# Minibinder replacements against a Marinobacter gamma-glutamylcyclotransferase family protein

The site on this Marinobacter gamma-glutamylcyclotransferase family protein posed a mixed chemical problem. Built mostly of loops, it required a binder to cover aromatic and aliphatic side chains while accommodating nearby charges and polar backbone groups. All structures and binding effects described here were computed, not measured.

Target sequence: MSLNRVGVYGTLKKGYSNHHFLTKAHFVGCCRLKQIILYDIGPFPGAKLRPSYGVDVEVYDVTNEIFARLDELEGHKPRAPRSGEYDRRQLETPFGPVWIYIYNPDVSGLPEIRRGGWPDGSTSLRRGALRWRS

Starting binder sequence: MTALEIFERMNGSKQYYVKAAFFVIAQTNPGLTDREIFDRAEELVDRLLDSGEIVKLVREVKALEERKGVFMTIGDLKRELRELDAREAAQ

Modelled complex:
């Protein structure tokens, strides 16, 4: 059985909206990666390969089948990785090499997430704003 | 395939981008029908993803929501597409 070691920093984390993709995966542990920085896209974050004060990452061992479904979720195109929404890169961690999804689009003008991980408050609190009514 | 069915088959990030595009197009192009807005939103998102420029849309929607004091959720768009599908089924 072939396993792939993947680190997640956003909606795939335990307690977040997409974690169910990992319910059959083996949890390896947590680490803090200084090789990536997070940007706030809105309902989800995107990582760039740039130095930071550290990003909290959960690490899982996943089967090829789970990995393919993660690639589909992230819009990763294995045969054209720069053309997908996310690329993935292997980074050295305390758990050895770990695949990390890297957001391909330019993030100029978006806020950096400096707290070391994506907070559960990623949904905008629009106090005083009205819901769309047409 | 109905507009709602097309939308519900999208992954979560694409749903967000299409919702953002729908909002922007509706607010900046009075006179378009909801079908035209949805079709243009899907095309715009596909094009911006292919070019790597999707964040321009994200910045534009955030600025427009702030200026107008109005925001749209994924649920709001689903409701609009449900109404669109109902109107088209009645034609």

Each design was made from, and compared with, the template, meaning the best binder so far. All replacements were in the binder.

## Y17K, E66Y and D76K

Combining Y17K, E66Y and D76K gave a large predicted loss. Binder Y17 had rested against target F44 and hydrogen-bonded to target E85 and Y103. Binder D76 had formed a salt bridge with target R131, while binder E66 only grazed the target. The design could not be placed reliably, so the lost ring and the reversed charge at 76 were only suspects.

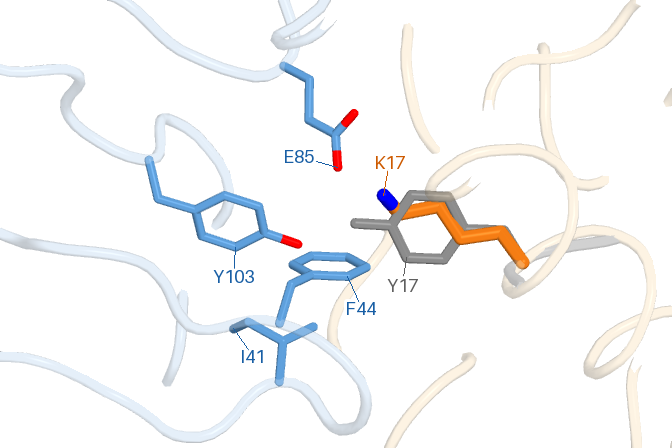
Y17K overlaid on the template's pose near target F44, E85 and Y103, with the old side chain gray, the new orange and target residues blue. In every panel, a dashed line is a polar contact in that particular model; the text follows the consensus of the predictions, so the two can differ.

## F23I, V55L and R59T

Predicted affinity was lower with F23I, V55L and R59T. In the template, these positions had contacted target W132, the target patch around V107, and target S108 and G109, respectively. No dependable complex emerged to show which change mattered.

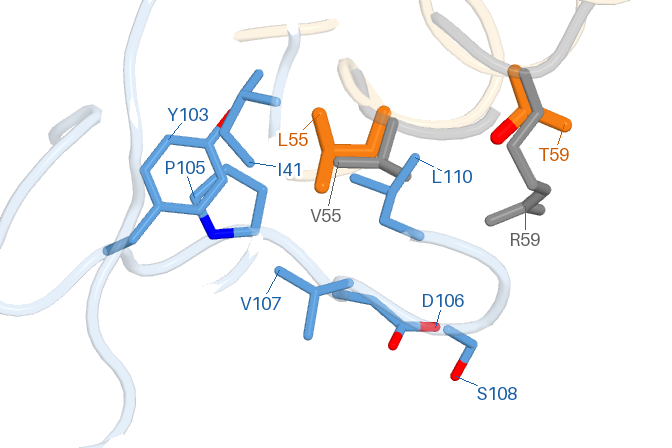
V55L and R59T beside target Y103, V107, S108 and L110.

## N11R

N11R alone was predicted to impair binding severely. The asparagine had hydrogen-bonded to the backbone of target L73. A long arginine may not have fitted this binder loop as it stood, though its placement was uncertain.

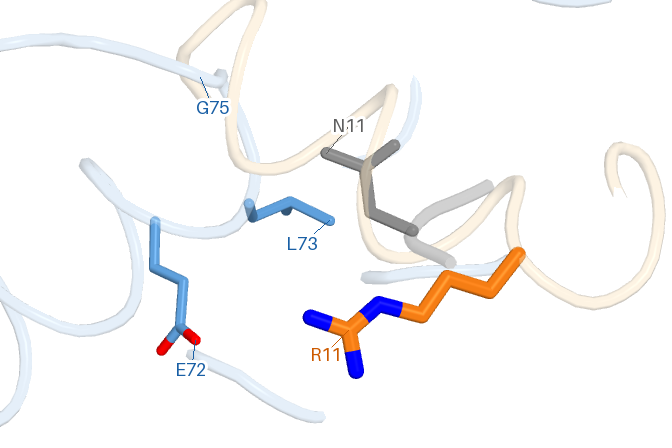
N11R overlaid on the template's pose near target E72, L73 and G75.

## F23D, Q27M and V70A

The design with F23D, Q27M and V70A was inferior by the score. Binder F23 and Q27 had leaned against target W132, which binder V70 only brushed. Trading a ring for a carboxylate beside tryptophan was plausibly costly, but the new contacts could not be established.

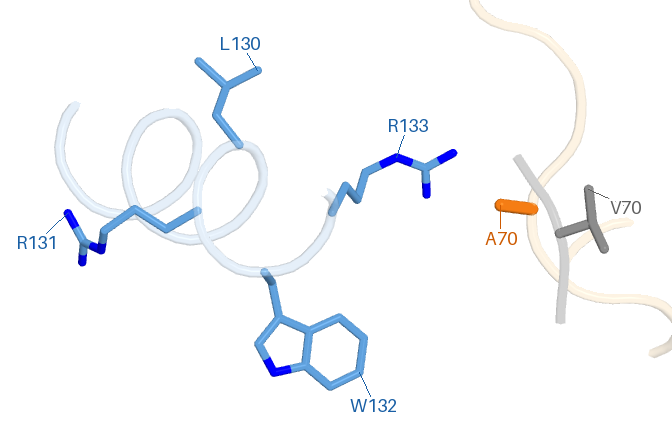
V70A beside target L130, R131, W132 and R133.

## R59L

R59L produced a large predicted gain and was carried forward in the new template. Leucine gave up arginine's hydrogen bond to the backbone of target S108 but still lay against target G109. Elsewhere, binder F22 reached target W132, and binder K62 hydrogen-bonded to the backbone of target I41. The shorter, nonpolar side chain may have let the binder settle better overall.

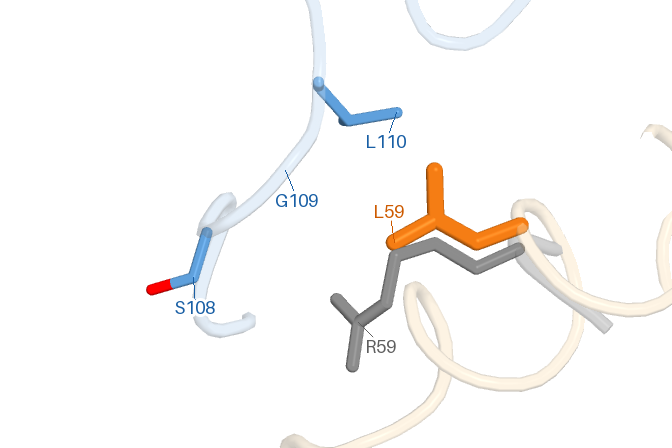
R59L beside target S108, G109 and L110.

## Y17L, Q27L and L59F

Together, Y17L, Q27L and L59F were predicted to be very harmful. Binder Q27 had been marginal in this template, and binder L59 had covered target G109. Leucine at 17 could not supply tyrosine's hydrogen bonds to target E85 and Y103, a possible cause that the uncertain model could not confirm.

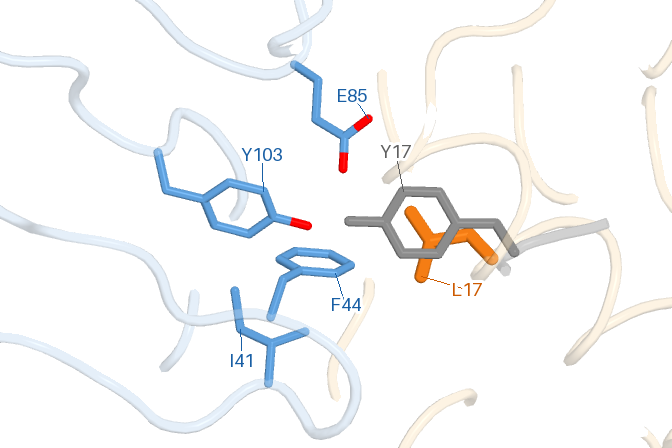
Y17L beside target F44, E85 and Y103.

## L49N, G69I and D76Q

A large predicted loss followed L49N, G69I and D76Q. None of the new residues kept a steady hold on the target. Binder position 69 lost its backbone hydrogen bond with target L130, and position 76 lost its salt bridge with target R131 and its packing against target W132. Hydrogen bonds to target D106 and I41 also vanished, suggesting a wider disturbance.

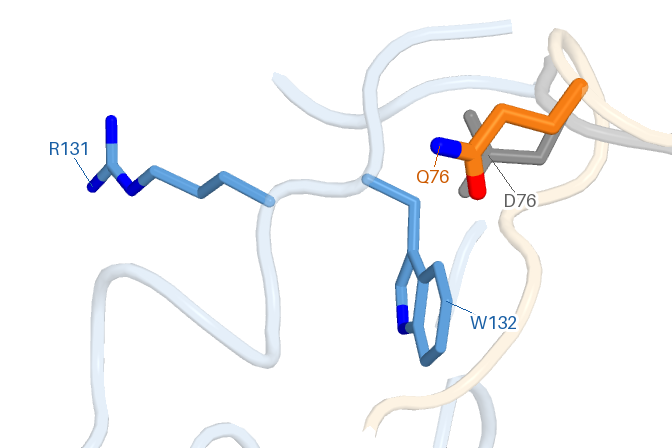
D76Q beside target R131 and W132.

## N11R on the R59L template

With L59 in place, N11R left predicted affinity far lower. Binder N11 had hydrogen-bonded to the backbone of target E72 and L73. Arginine apparently offered no substitute in this loop, and the binding arrangement was unresolved.

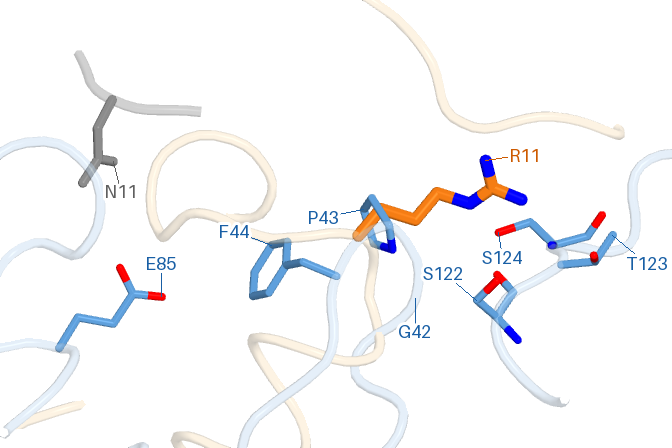
N11R overlaid on the template's pose near target P43, F44 and E85.

## E80K

E80K was predicted to impair binding. Lysine still touched target W132, but the glutamate's salt bridge with target R133 disappeared, as did the one from binder D34. Binder D76 also lost packing. A positive charge probably suited this arginine-rich stretch of the target poorly.

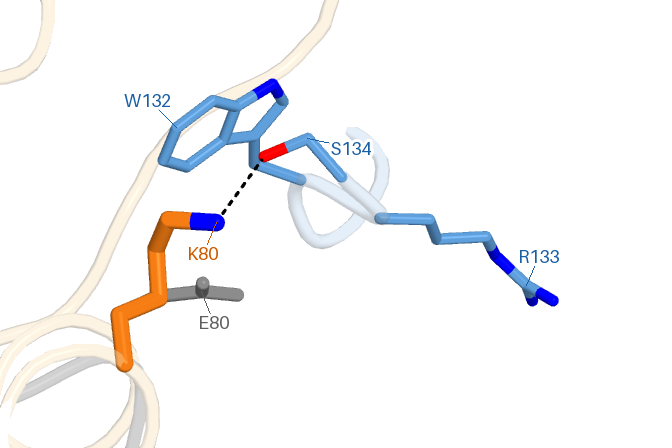
E80K beside target W132, R133 and S134.

## D34E, L59F and E80R

D34E, L59F and E80R made a design far inferior by the score. Binder positions 34 and 80 both lost their salt bridges with target R133, although 34 remained acidic. Binder F59 added contact with target L110, while binder K62 lost its hydrogen bond to target I41. The extra packing seemingly could not offset the polar losses.

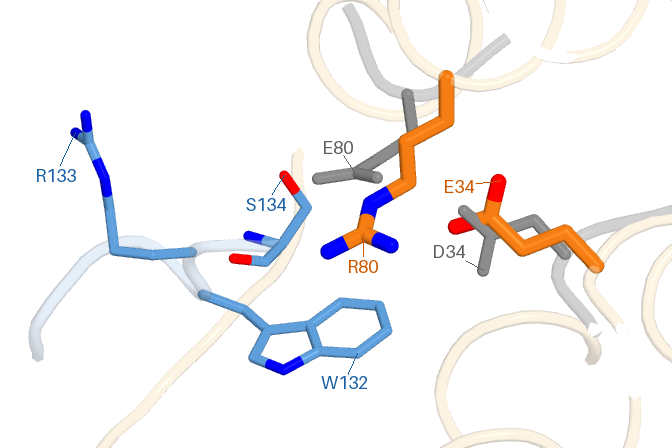
E80R and D34E beside target W132, R133 and S134.

## V70L

V70L was predicted to be harmless but brought no clear gain, so it was not kept. Leucine met target W132 more fully than valine had, and binder Q27 gained a hydrogen bond to that residue's backbone. Binder F71, however, let go of target R126 and L130, perhaps cancelling the benefit.

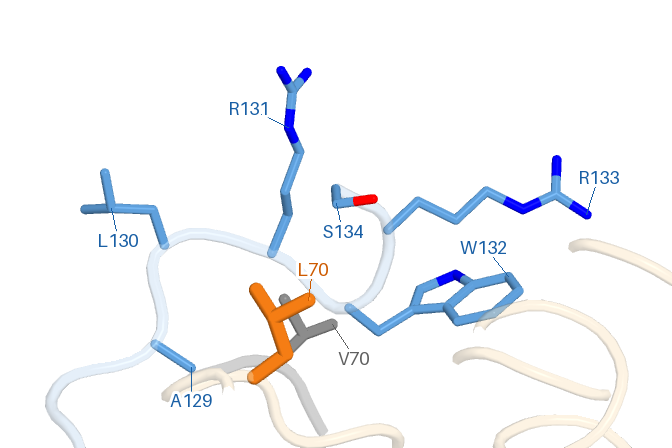
V70L beside target L130, R131 and W132.

## V58M

Predicted affinity fell with V58M. Valine had sat against target I41, whereas methionine contacted target P43, and the hydrogen bond from binder K62 to target I41 was lost. A compact, branched side chain appeared to fit better here.

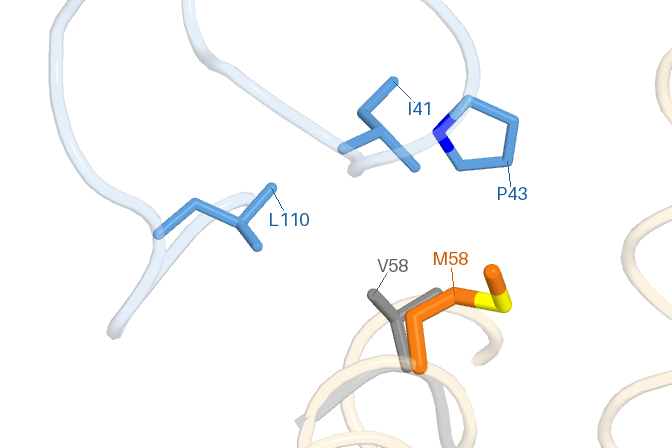
V58M beside target I41, P43 and L110.

## S13D, A26I and V55L

The combination of S13D, A26I and V55L was predicted to impair binding greatly. Binder S13 had hydrogen-bonded to target E85, which an aspartate might repel. The other replacements enlarged side chains that already touched target W132 and the target patch around V107. Without a trustworthy complex, repulsion and crowding both remained conjectures.

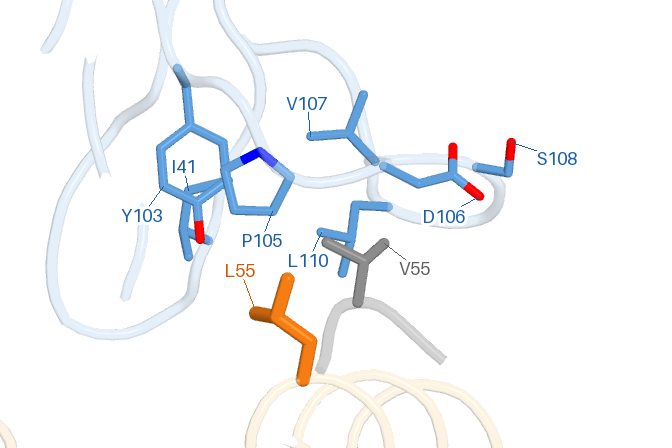
V55L beside target Y103, D106, V107 and L110.

## V55Y

By itself, V55Y caused a large predicted loss. The valine had nestled among target Y103, D106, V107 and L110. Tyrosine was probably too bulky for that space, although the model settled on no clear arrangement.

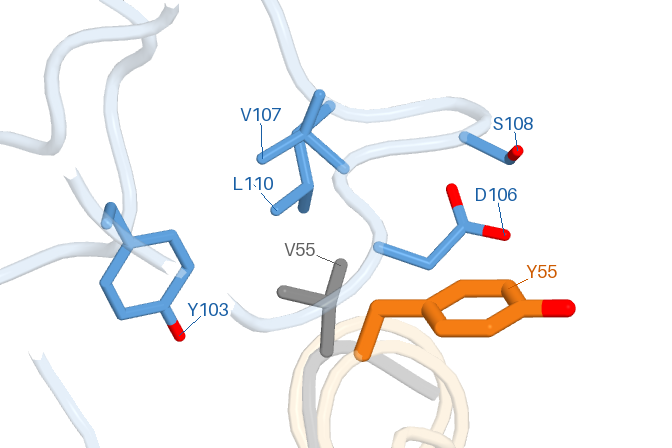
V55Y beside target Y103, D106, V107 and L110.

## N11R, G12P and G75E

N11R, G12P and G75E together were predicted to improve binding greatly, and all entered the template. Binder R11 exchanged asparagine's hydrogen bonds for a salt bridge with target E85 and contact with target G75. Binder P12 lay against target L73, where glycine had made no lasting contact. Binder position 75 had no steady target partner before or after.

Since N11R alone had twice been predicted to be very harmful, context evidently mattered. Proline may have stiffened the start of its helix and oriented the arginine, and glutamate may have stabilized its own helix, but no design separated these contributions.

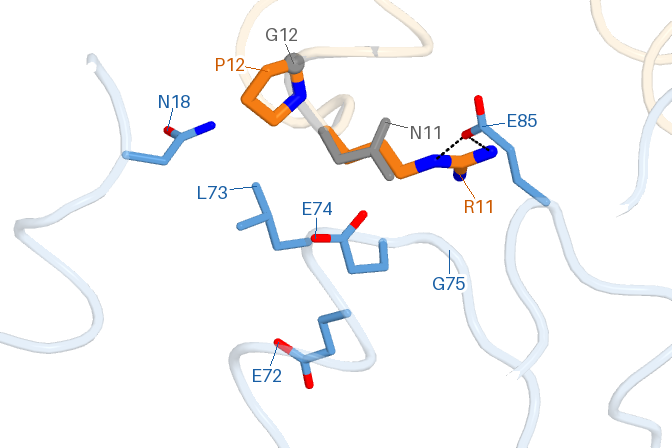
N11R and G12P beside target L73, G75 and E85.

## G52R, F71E and T73Y

Predicted affinity was far lower after G52R, F71E and T73Y. Binder G52 had shared a backbone hydrogen bond with target D106, whereas binder F71 and T73 had little or no contact in this template. The loop at 52 may have needed glycine's conformational freedom, but no reliable structure supported that reading.

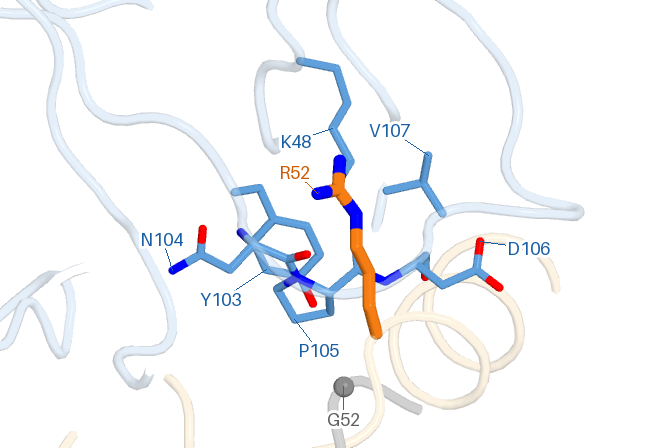
G52R overlaid on the template's pose near target P105, D106 and V107.

## Y16F, F71D and R79L

Y16F, F71D and R79L left predicted affinity about unchanged and were not adopted. Binder F16 kept tyrosine's contacts with target P43 and F44, suggesting that the ring mattered more than the hydroxyl, and position 71 stayed peripheral. R79L removed a like charge near target R131. Binder D76 gained a salt bridge with target R126, possibly offset by the lost hydrogen bond between binder K62 and target I41.

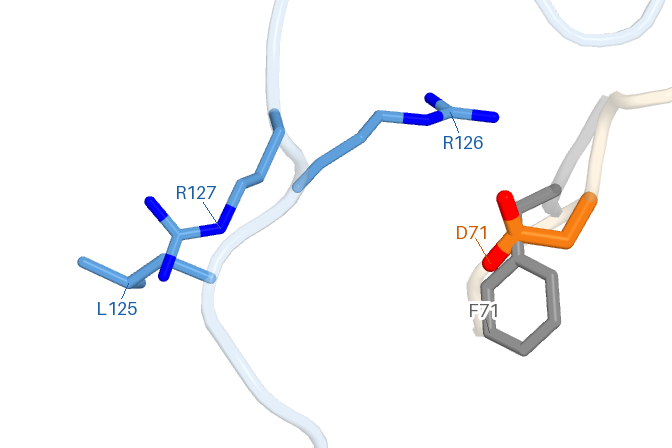
F71D beside target L125, R126 and R127.

## The design with N11R, G12P, R59L and G75E

The best design overall carried N11R, G12P, R59L and G75E. Its predicted affinity was far higher than that of the starting binder, and its interface was modelled with confidence.

Final sequence: MTALEIFERMRPSKQYYVKAAFFVIAQTNPGLTDREIFDRAEELVDRLLDSGEIVKLVLEVKALEERKGVFMTIEDLKRELRELDAREAAQ

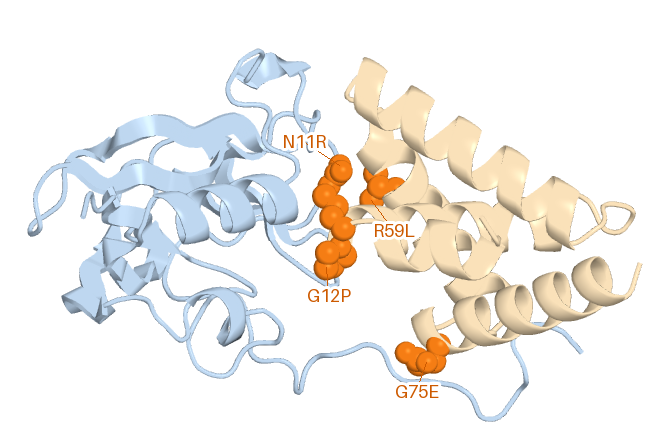
The whole final complex, with the target pale blue, the binder pale orange and side chains that differ from the start as orange spheres.

The predictions favored aromatic rings at binder positions 16 and 17 against target F44, with binder S13 and Y17 hydrogen-bonding to target E85. Arginine at 11 was favored only alongside binder P12 and E75. Near target I41 and the target stretch from Y103 to L110, the preferred binder residues were aliphatic and modest in size: valine at 55 and 58, and leucine at 59. Target W132 was best surrounded by nonpolar binder residues, including F22, F23 and A26, with the binder's acidic D34, D76 and E80 near the target's arginines.

The clearest things to avoid were a bulky ring at 55, a longer side chain at 58, arginine at 59, a positive charge at 80 and N11R on its own. Less directly, the combined replacements argued for keeping binder S13, Y17, G52 and G69, while positions 70, 71 and 79 appeared more tolerant.